Researcher: The binder covers a stretch of beta sheet and an adjoining loop on an AtuA-like ferredoxin-fold domain-containing protein from Emticicia.

The target sequence is: MKLYDIAHSRAGDKGNISTLSLIPYNKSDYGMLCEKITVEKMKKHFAGIIEGEIIRYEMPNISSLLFVCHDALAGGVTTSLRIDTHGKALSYKLLEMEF

The starting design, a 94-residue minibinder, is: EEEEEEEEEEELLEEASEKFIRVMARAFRRSLPGMTEDEAEAIAETVLELLLEAAEETESSYVYMKDQAGNPAEVILNIDEFEELIELFEEAEQ

The two are predicted to dock like this:
Amino acid sequence: MKLYDIAHSRAGDKGNISTLSLIPYNKSDYGMLCEKITVEKMKKHFAGIIEGEIIRYEMPNISSLLFVCHDALAGGVTTSLRIDTHGKALSYKLLEMEF
Amino acid sequence: EEEEEEEEEEELLEEASEKFIRVMARAFRRSLPGMTEDEAEAIAETVLELLLEAAEETESSYVYMKDQAGNPAEVILNIDEFEELIELFEEAEQ
């Protein structure tokens, strides 16, 4: 099962920091995402792309996960003032994850 | 008239967004020790987008967060600041 089957994602960046949200289409899937989409799984999935730390924040009141990622090679090409195409690429890669 | 109104509306939304990001980033830095300014701003921008998408379905005026160790970290907007931001968004849409 791919993440894009049950969730969507938005990406952002600021300097060398990329953010990746993970939002289930159905709120009842939030708990499963919290259990399965761990920082360790993220590091493995983005090996070679995200070189720095990955910190996960859980936002249960809006049923979302947020990953703050440092030193993302693909996402490190910042487009200073807008939701960039590099951030969009990272969110698409996240959604391709088997879980 | 309609194009001018749309341009004014977009400017108001941009101003409200910038204020939201500043308020949220300050709240994040208060609540999550060790967070850099760049981290707080990146998170705030993403959270703003999430809240705007969920606005029709959620009534939350705050973001509750936990770090990966499971320790509670909560970002609470000052209610007056949040109401000001909502008013700005409502004015921009009128």
């Amino acid at each position: 099962m791919k993440l894009y089957d049950i969730a969507h994602s938005r990406a952002g960046d600021k300097g060398n920091i990329s953010t990746l949200s993970l939002i289930p289409y159905n709120k009842s899937d939030y708990g499963m995402l919290c259990e399965k989409i761990t920082v360790e799984k993220m590091k493995k999935h983005f090996a070679g792309i995200i070189e720095g730390e990955i910190i996960r924040y859980e936002m249960p009141n809006i049923s979302s996960l947020l990953f703050v990622c440092h030193d993302a090679l693909a996402g490190g090409v910042t487009t200073s003032l807008r939701i960039d195409t590099h951030g969009k690429a990272l969110s698409y890669k996240l959604l391709e994850m088997e879980f | 008239e309609e194009e001018e109104e749309e341009e004014e509306e977009e400017e108001l939304l941009e101003e409200a967004s910038e204020k939201f990001i500043r308020v949220m980033a300050r709240a994040f830095r208060r609540s999550l020790p060790g967070m850099t300014e760049d981290e707080a701003e990146a998170i705030a921008e993403t959270v703003l987008e999430l809240l705007l998408e969920a606005a029709e379905e959620t009534e939350s005026s705050y973001v509750y967060m936990k770090d990966q160790a499971g320790n509670p970290a909560e970002v609470i907007l000052n209610i007056d600041e949040f109401e000001e931001l909502i008013e700005l968004f409502e004015e921009a849409e009128q």

How do they meet?

Modeller: The binder's second helix lies across the sheet, while its first strand pairs with the edge at target Glu58. All structures and binding effects here are computed, not measured, and may be mistaken.

Researcher: In that helix, Val47 grazes target Met59 and Glu49 grazes target Arg10; loop residue Thr58 has no steady partner. With V47F, E49F and T58Q, would the binder hold on more firmly?

Modeller: No, the predicted hold is about the same. Phe47 rests against target Met59 and Ile62, and Phe49 against target Arg10, while Gln58 stays free. The added contact brings no evident benefit, so the start remains our working design.

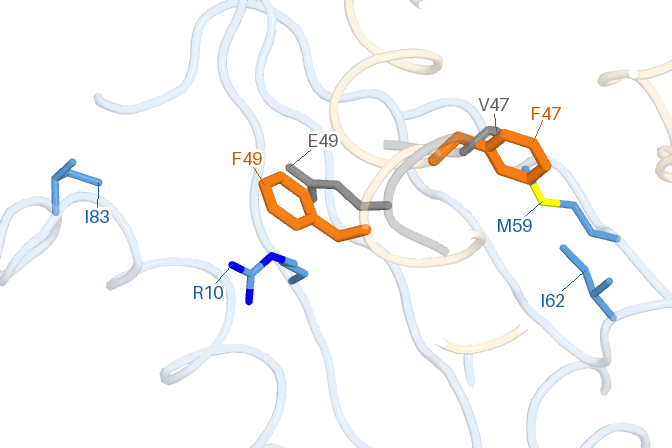
V47F and E49F near target Arg10, Met59 and Ile62, with old side chains gray, new ones orange and target residues blue. The close-ups each come from a single predicted structure, whose polar contacts are dashed; the description keeps to bonds found in a majority of the models.

Researcher: On the same helix, Ile43 sits on target Leu66 and Val68, and Glu53 forms a salt bridge with target Arg10. What would you anticipate from I43Y and E53R?

Modeller: A decline in predicted binding, with no reliable placement of the binder. Tyrosine may crowd the hydrophobic patch, and arginine may repel target Arg10.

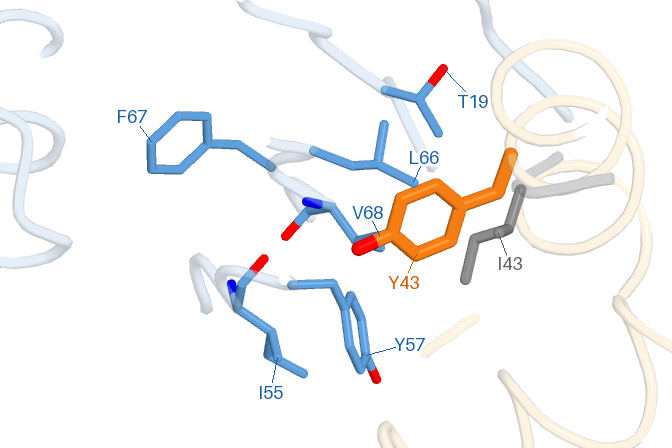
I43Y laid onto the earlier design's pose, near target Tyr57, Leu66 and Val68.

Researcher: Binder Asp38 touches target Lys14, and Lys66 lies against target Glu58, their backbones hydrogen-bonded. Do D38W, I43F and K66M raise, lower or preserve binding?

Modeller: They are predicted to lower it, and the binding geometry is again uncertain. A ring at binder position 43 is a shared suspect, though neither candidate isolates it.

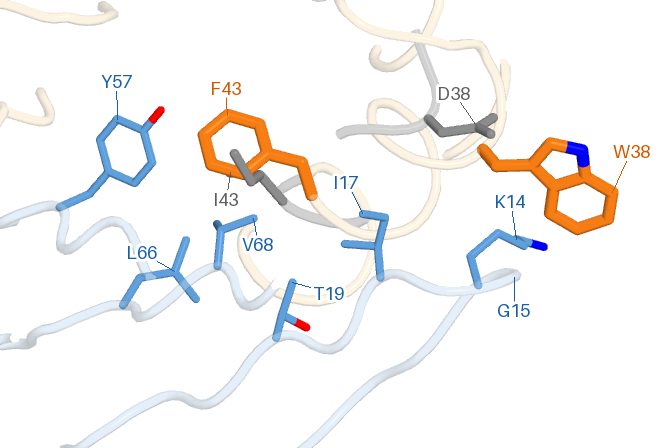
I43F and D38W near target Lys14, Ile17, Leu66 and Val68.

Researcher: Binder loop residue Leu32 touches target Tyr57, and the strand's Tyr64 covers target Pro60 and Asn61. Do L32F, Y64L and K66T reduce affinity?

Modeller: No, predicted affinity rises greatly, and this becomes the working design. Phe32 meets target Tyr57, now joined by binder Met35 and Ile43, while Val47 settles against target Met59. Leu64 still touches target Pro60, and both changed strand positions keep their backbone hydrogen bonds. Phenylalanine may organize a hydrophobic cluster around the target's tyrosine, but the three changes share the credit.

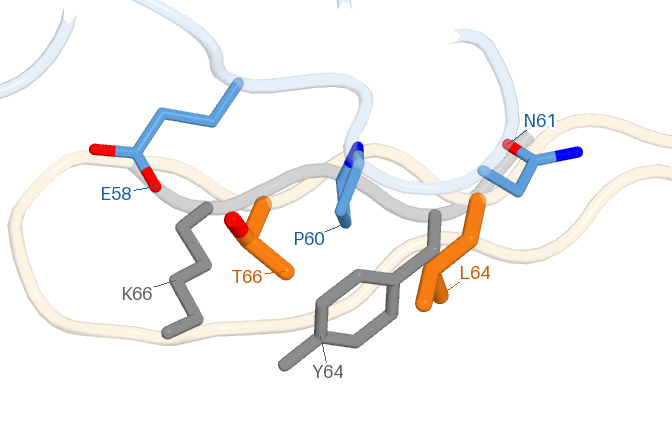
Y64L and K66T beside target Glu58, Pro60 and Asn61.

Researcher: The helix's Thr46 hydrogen-bonds to target Thr19, and the strand's Met65 spans target Tyr57 and Met59. Would F32L, T46A and M65I give a firmer hold?

Modeller: No, a weaker one is predicted. Leu32 hardly reaches target Tyr57, and Ala46 touches target Leu66 but loses the hydrogen bond. Ile65 keeps both partners, though Val47 slips off target Met59. Any of these losses could matter.

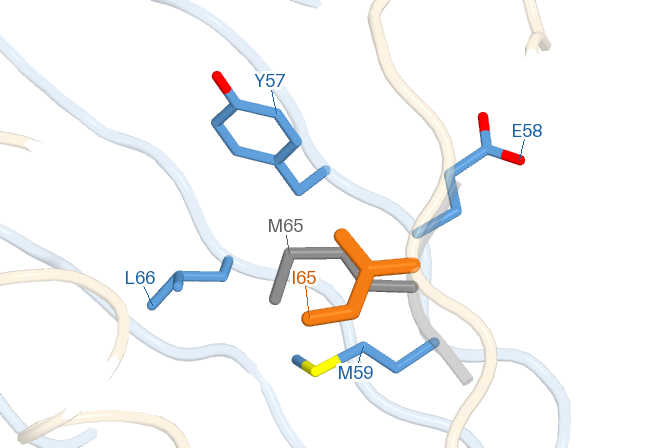
M65I beside target Tyr57 and Met59.

Researcher: Ser17 and Lys19, in the binder's first helix, make no lasting target contact. What do you expect from S17A and K19R?

Modeller: A decline in computed binding. Neither new residue engages the target. Binder Val47 again loses target Met59, but the contacts don't explain why.

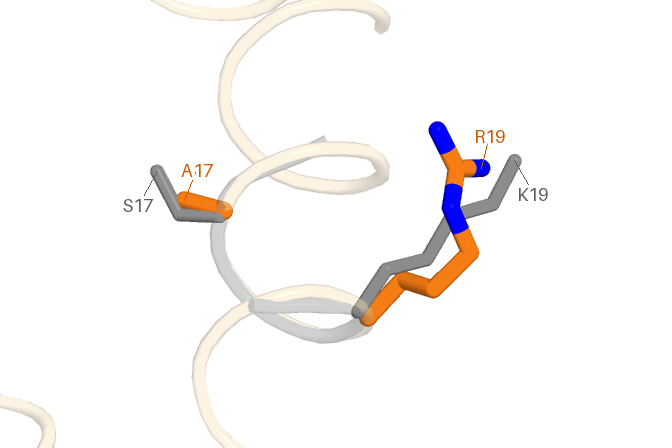
S17A and K19R, with no target residue close enough to draw.

Researcher: Binder Glu39 leans on target Ile17 and His70, hydrogen-bonding to the latter; Val63 touches target Met59, and Leu64 target Pro60. Which way do E39D, V63F and L64V move binding?

Modeller: Down, in the prediction. Phe63 reaches target Met59 and Ile62, but Asp39 keeps only the hydrogen bond, and Val64 loses its packing and its backbone bond to target Asn61. The two shorter side chains probably give up useful reach.

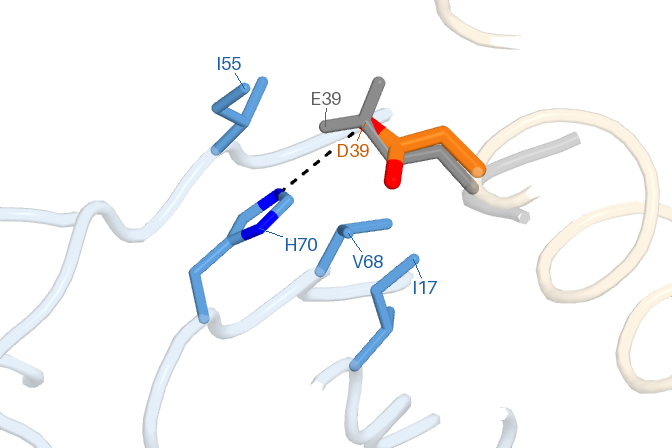
E39D near target Ile17, Val68 and His70.

Researcher: Binder Asp38 touches target Lys14, and Glu53 pairs with target Arg10. Do D38E and E53F reduce affinity?

Modeller: Yes, modelled affinity falls. Glu38 keeps its partner, but Phe53 only brushes target Arg10. Losing the salt bridge is a plausible cause, although D38E may contribute.

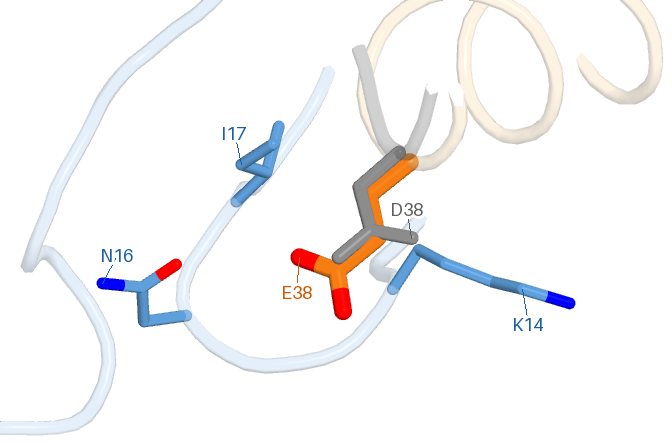
D38E near target Lys14, Asn16 and Ile17.

Researcher: Binder Phe32 sits on target Tyr57, while Tyr62 and Thr66 make backbone bonds to target Asn61 and Glu58, respectively. Would F32V, Y62Q and T66Y tighten the grip?

Modeller: No, the predicted grip is far weaker. Both backbone bonds survive, but Val32 scarcely reaches target Tyr57, and binder Met35 and Ile43 leave it too. Tyr66 takes over target Pro60 from Leu64. The small valine may let the hydrophobic cluster come apart.

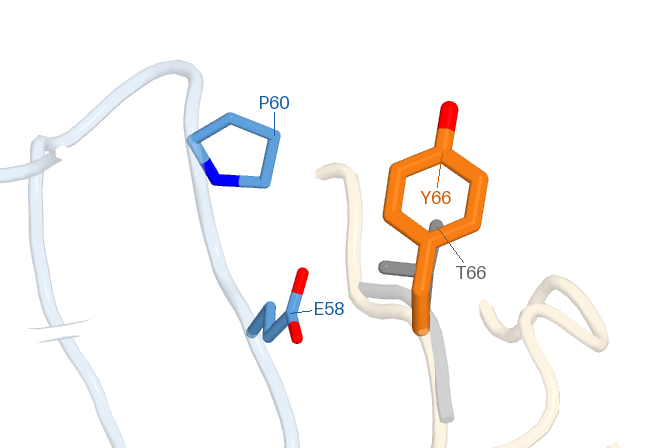
T66Y beside target Glu58 and Pro60.

Researcher: The helix's Ala42 skims target Lys14, Ile17 and Thr19. Binder Tyr62 touches target Asn61, and Met65 covers target Tyr57 and Met59. What should follow from A42Y, Y62Q and M65N?

Modeller: Weaker predicted binding, with the binder shifted. Tyr42 lies along target Gly12 through Lys14 and Thr19, hydrogen-bonding to the backbone of target Asp13. However, Gln62 and Asn65 disengage, and Phe32 and Met35 lose target Tyr57. Polar asparagine probably suits that hydrophobic spot poorly, and the new tyrosine may push the helix aside.

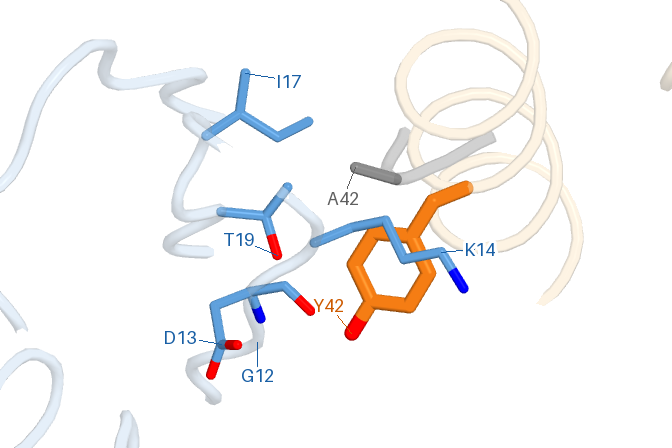
A42Y near target Gly12, Asp13, Lys14 and Thr19.

Researcher: Binder Ile43 nestles among target Tyr57, Leu66 and Val68, Thr66 pairs with target Glu58, and loop residue Gln68 hydrogen-bonds to target Arg56. Do I43F, T66W and Q68W raise, lower or preserve binding?

Modeller: They lower it sharply in the prediction, leaving no trustworthy arrangement to inspect. That fits crowding at binder position 43, but either tryptophan could also interfere.

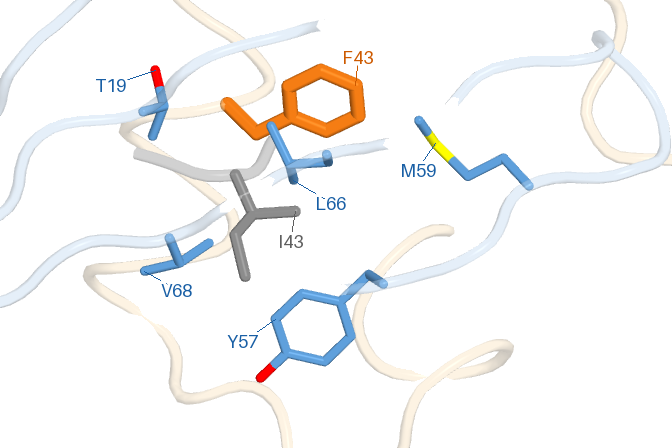
I43F among target Tyr57, Leu66 and Val68.

Researcher: With binder Asp38 on target Lys14 and Leu64 on target Pro60, do D38E and L64Q cost affinity?

Modeller: Yes, affinity is expected to drop. Glu38 moves to target Ile17, Gln64 touches target Pro60 and Asn61, and Val47 loses target Met59. No cause stands out, though both candidates carrying D38E fare worse.

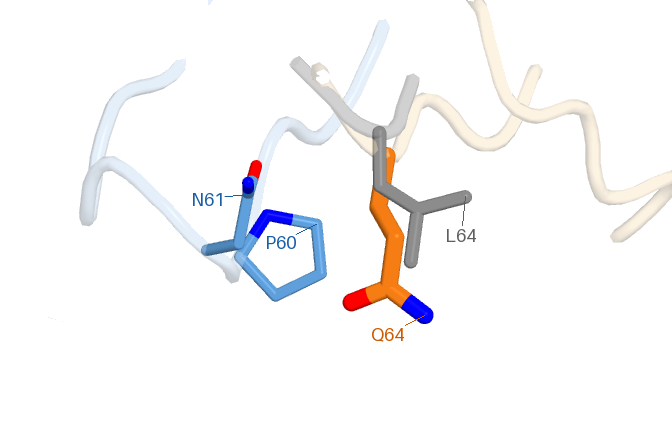
L64Q beside target Pro60 and Asn61.

Researcher: In the binder's loops, Met35 touches target Tyr57 and Gln68 target Arg56; the helix's Leu50 covers target Ser21, Ile23 and Ile62. Would a candidate with M35R, L50Y and Q68Y hold more firmly?

Modeller: No, much less firmly, as modelled. Arg35 forms a salt bridge with target Glu53 and bonds to target His70, which binder Glu39 loses. Tyr50 bonds to the backbone of target Ile62 but leaves target Ser21, and Tyr68 touches target Val39 and Arg56. The new polar contacts may not repay the packing and bonding they replace.

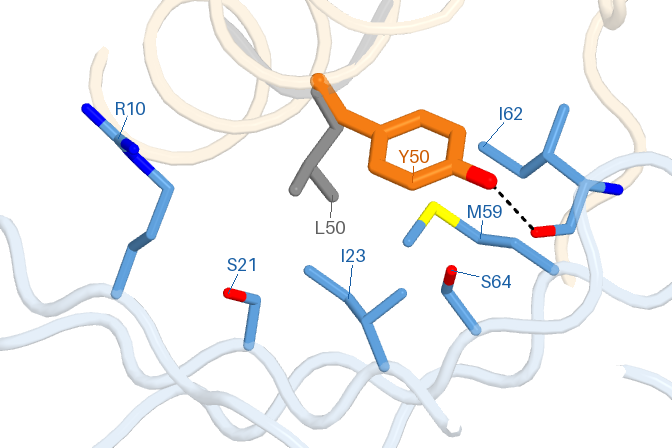
L50Y near target Ser21, Ile23 and Ile62.

Researcher: In the loop before the binder's strand, Thr58 has no stable partner and Ser60 just grazes target Asn61. What would you anticipate from T58E and S60V?

Modeller: An improvement in predicted binding, and both changes enter the working design. Binder Glu58 forms a salt bridge with target Lys27, Val60 lightly brushes target Ile62, and Glu53 gains a hydrogen bond to target His8. The added charge pair is a likely reason, though its effect isn't separated from the valine's.

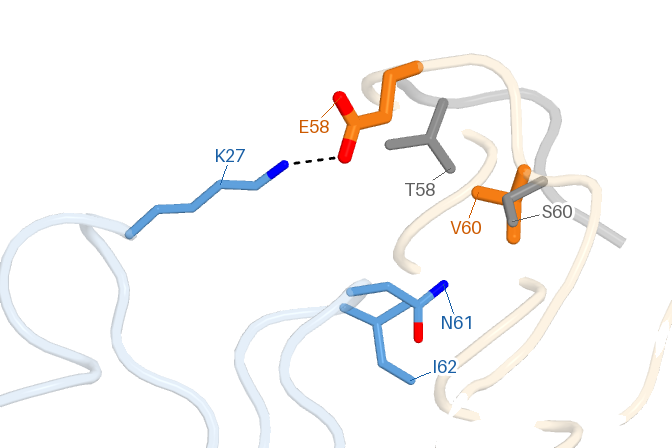
T58E and S60V near target Lys27, Asn61 and Ile62.

Researcher: Binder Ile43 now rests on target Leu66 and Val68, while Val47 and Met65 share target Met59. How do I43V, V47A and M65I affect binding?

Modeller: Computed binding drops steeply. Val43 touches target Tyr57 and Leu66 but loses target Val68, and Ala47 hardly reaches target Met59, although Ile65 keeps its partners. Binder Glu39 also loses target His70, and Leu51 target Ile62. The smaller side chains probably leave the hydrophobic centre underfilled.

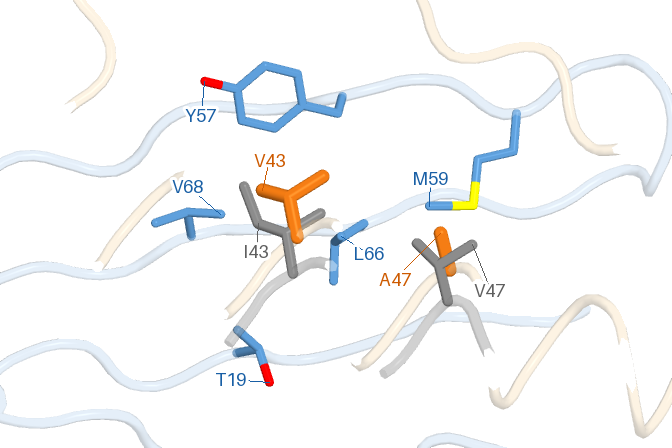
I43V and V47A near target Tyr57, Met59, Leu66 and Val68.

Researcher: Binder Tyr62 lies against target Asn61, and Phe89, in the third helix, has no regular target contact. Do Y62G and F89Y reduce affinity?

Modeller: No, predicted affinity is about steady, and the working design stays as it is. Gly62 retains the backbone bond to target Asn61, and Tyr89 only skims target Arg10. This suggests that the backbone matters more than the ring at binder position 62.

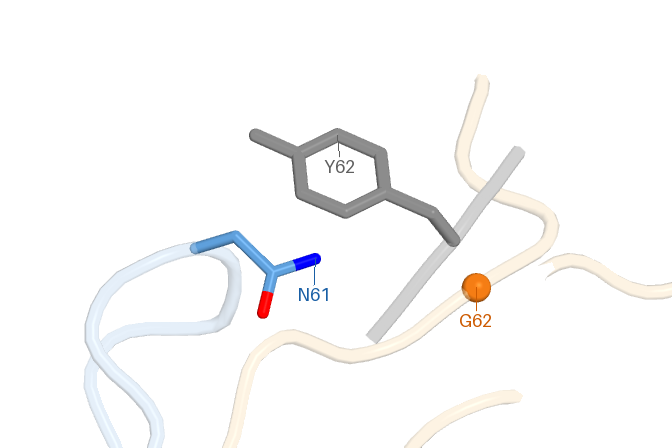
Y62G beside target Asn61.

Researcher: Which design comes out best overall?

Modeller: The one carrying L32F, T58E, S60V, Y64L and K66T. It is predicted to bind far better than the start, with a confidently modelled interface.

Its sequence is: EEEEEEEEEEELLEEASEKFIRVMARAFRRSFPGMTEDEAEAIAETVLELLLEAAEEEEVSYVLMTDQAGNPAEVILNIDEFEELIELFEEAEQ

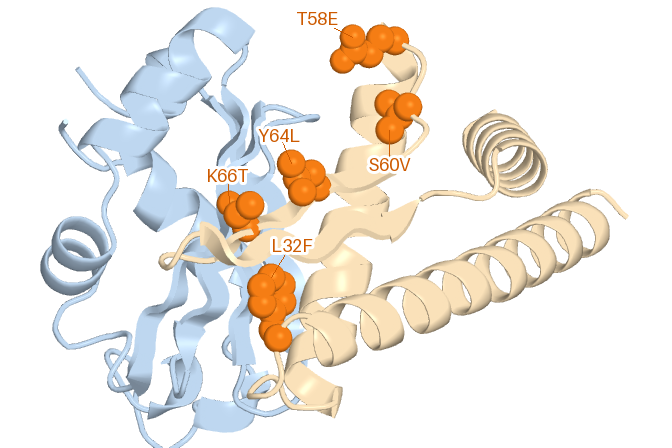
The whole final complex, with the target pale blue, the binder pale orange and side chains that differ from the start as orange spheres.

Researcher: What does this target want from a binder?

Modeller: The predictions favor a closely fitted hydrophobic centre: binder Phe32, Met35 and Met65 around target Tyr57, Ile43 on target Leu66 and Val68, and Val47 and Leu50 by target Met59. Along the sheet's edge, they favor backbone bonds from binder positions 62, 64 and 66, with leucine at 64 and threonine at 66. Around the centre they favor matched polar partners: Glu39 for target His70, Thr46 for target Thr19, Glu53 for target His8 and Arg10, Glu58 for target Lys27, and Asp38 and Glu41 for target Lys14.

Because the changes come in groups, each preference is an inference. Still, the predictions argue against rings at binder position 43, smaller residues at 32, shrinking 43 and 47 together, polar replacements at 35 or 65, and giving up the negative charge at 53.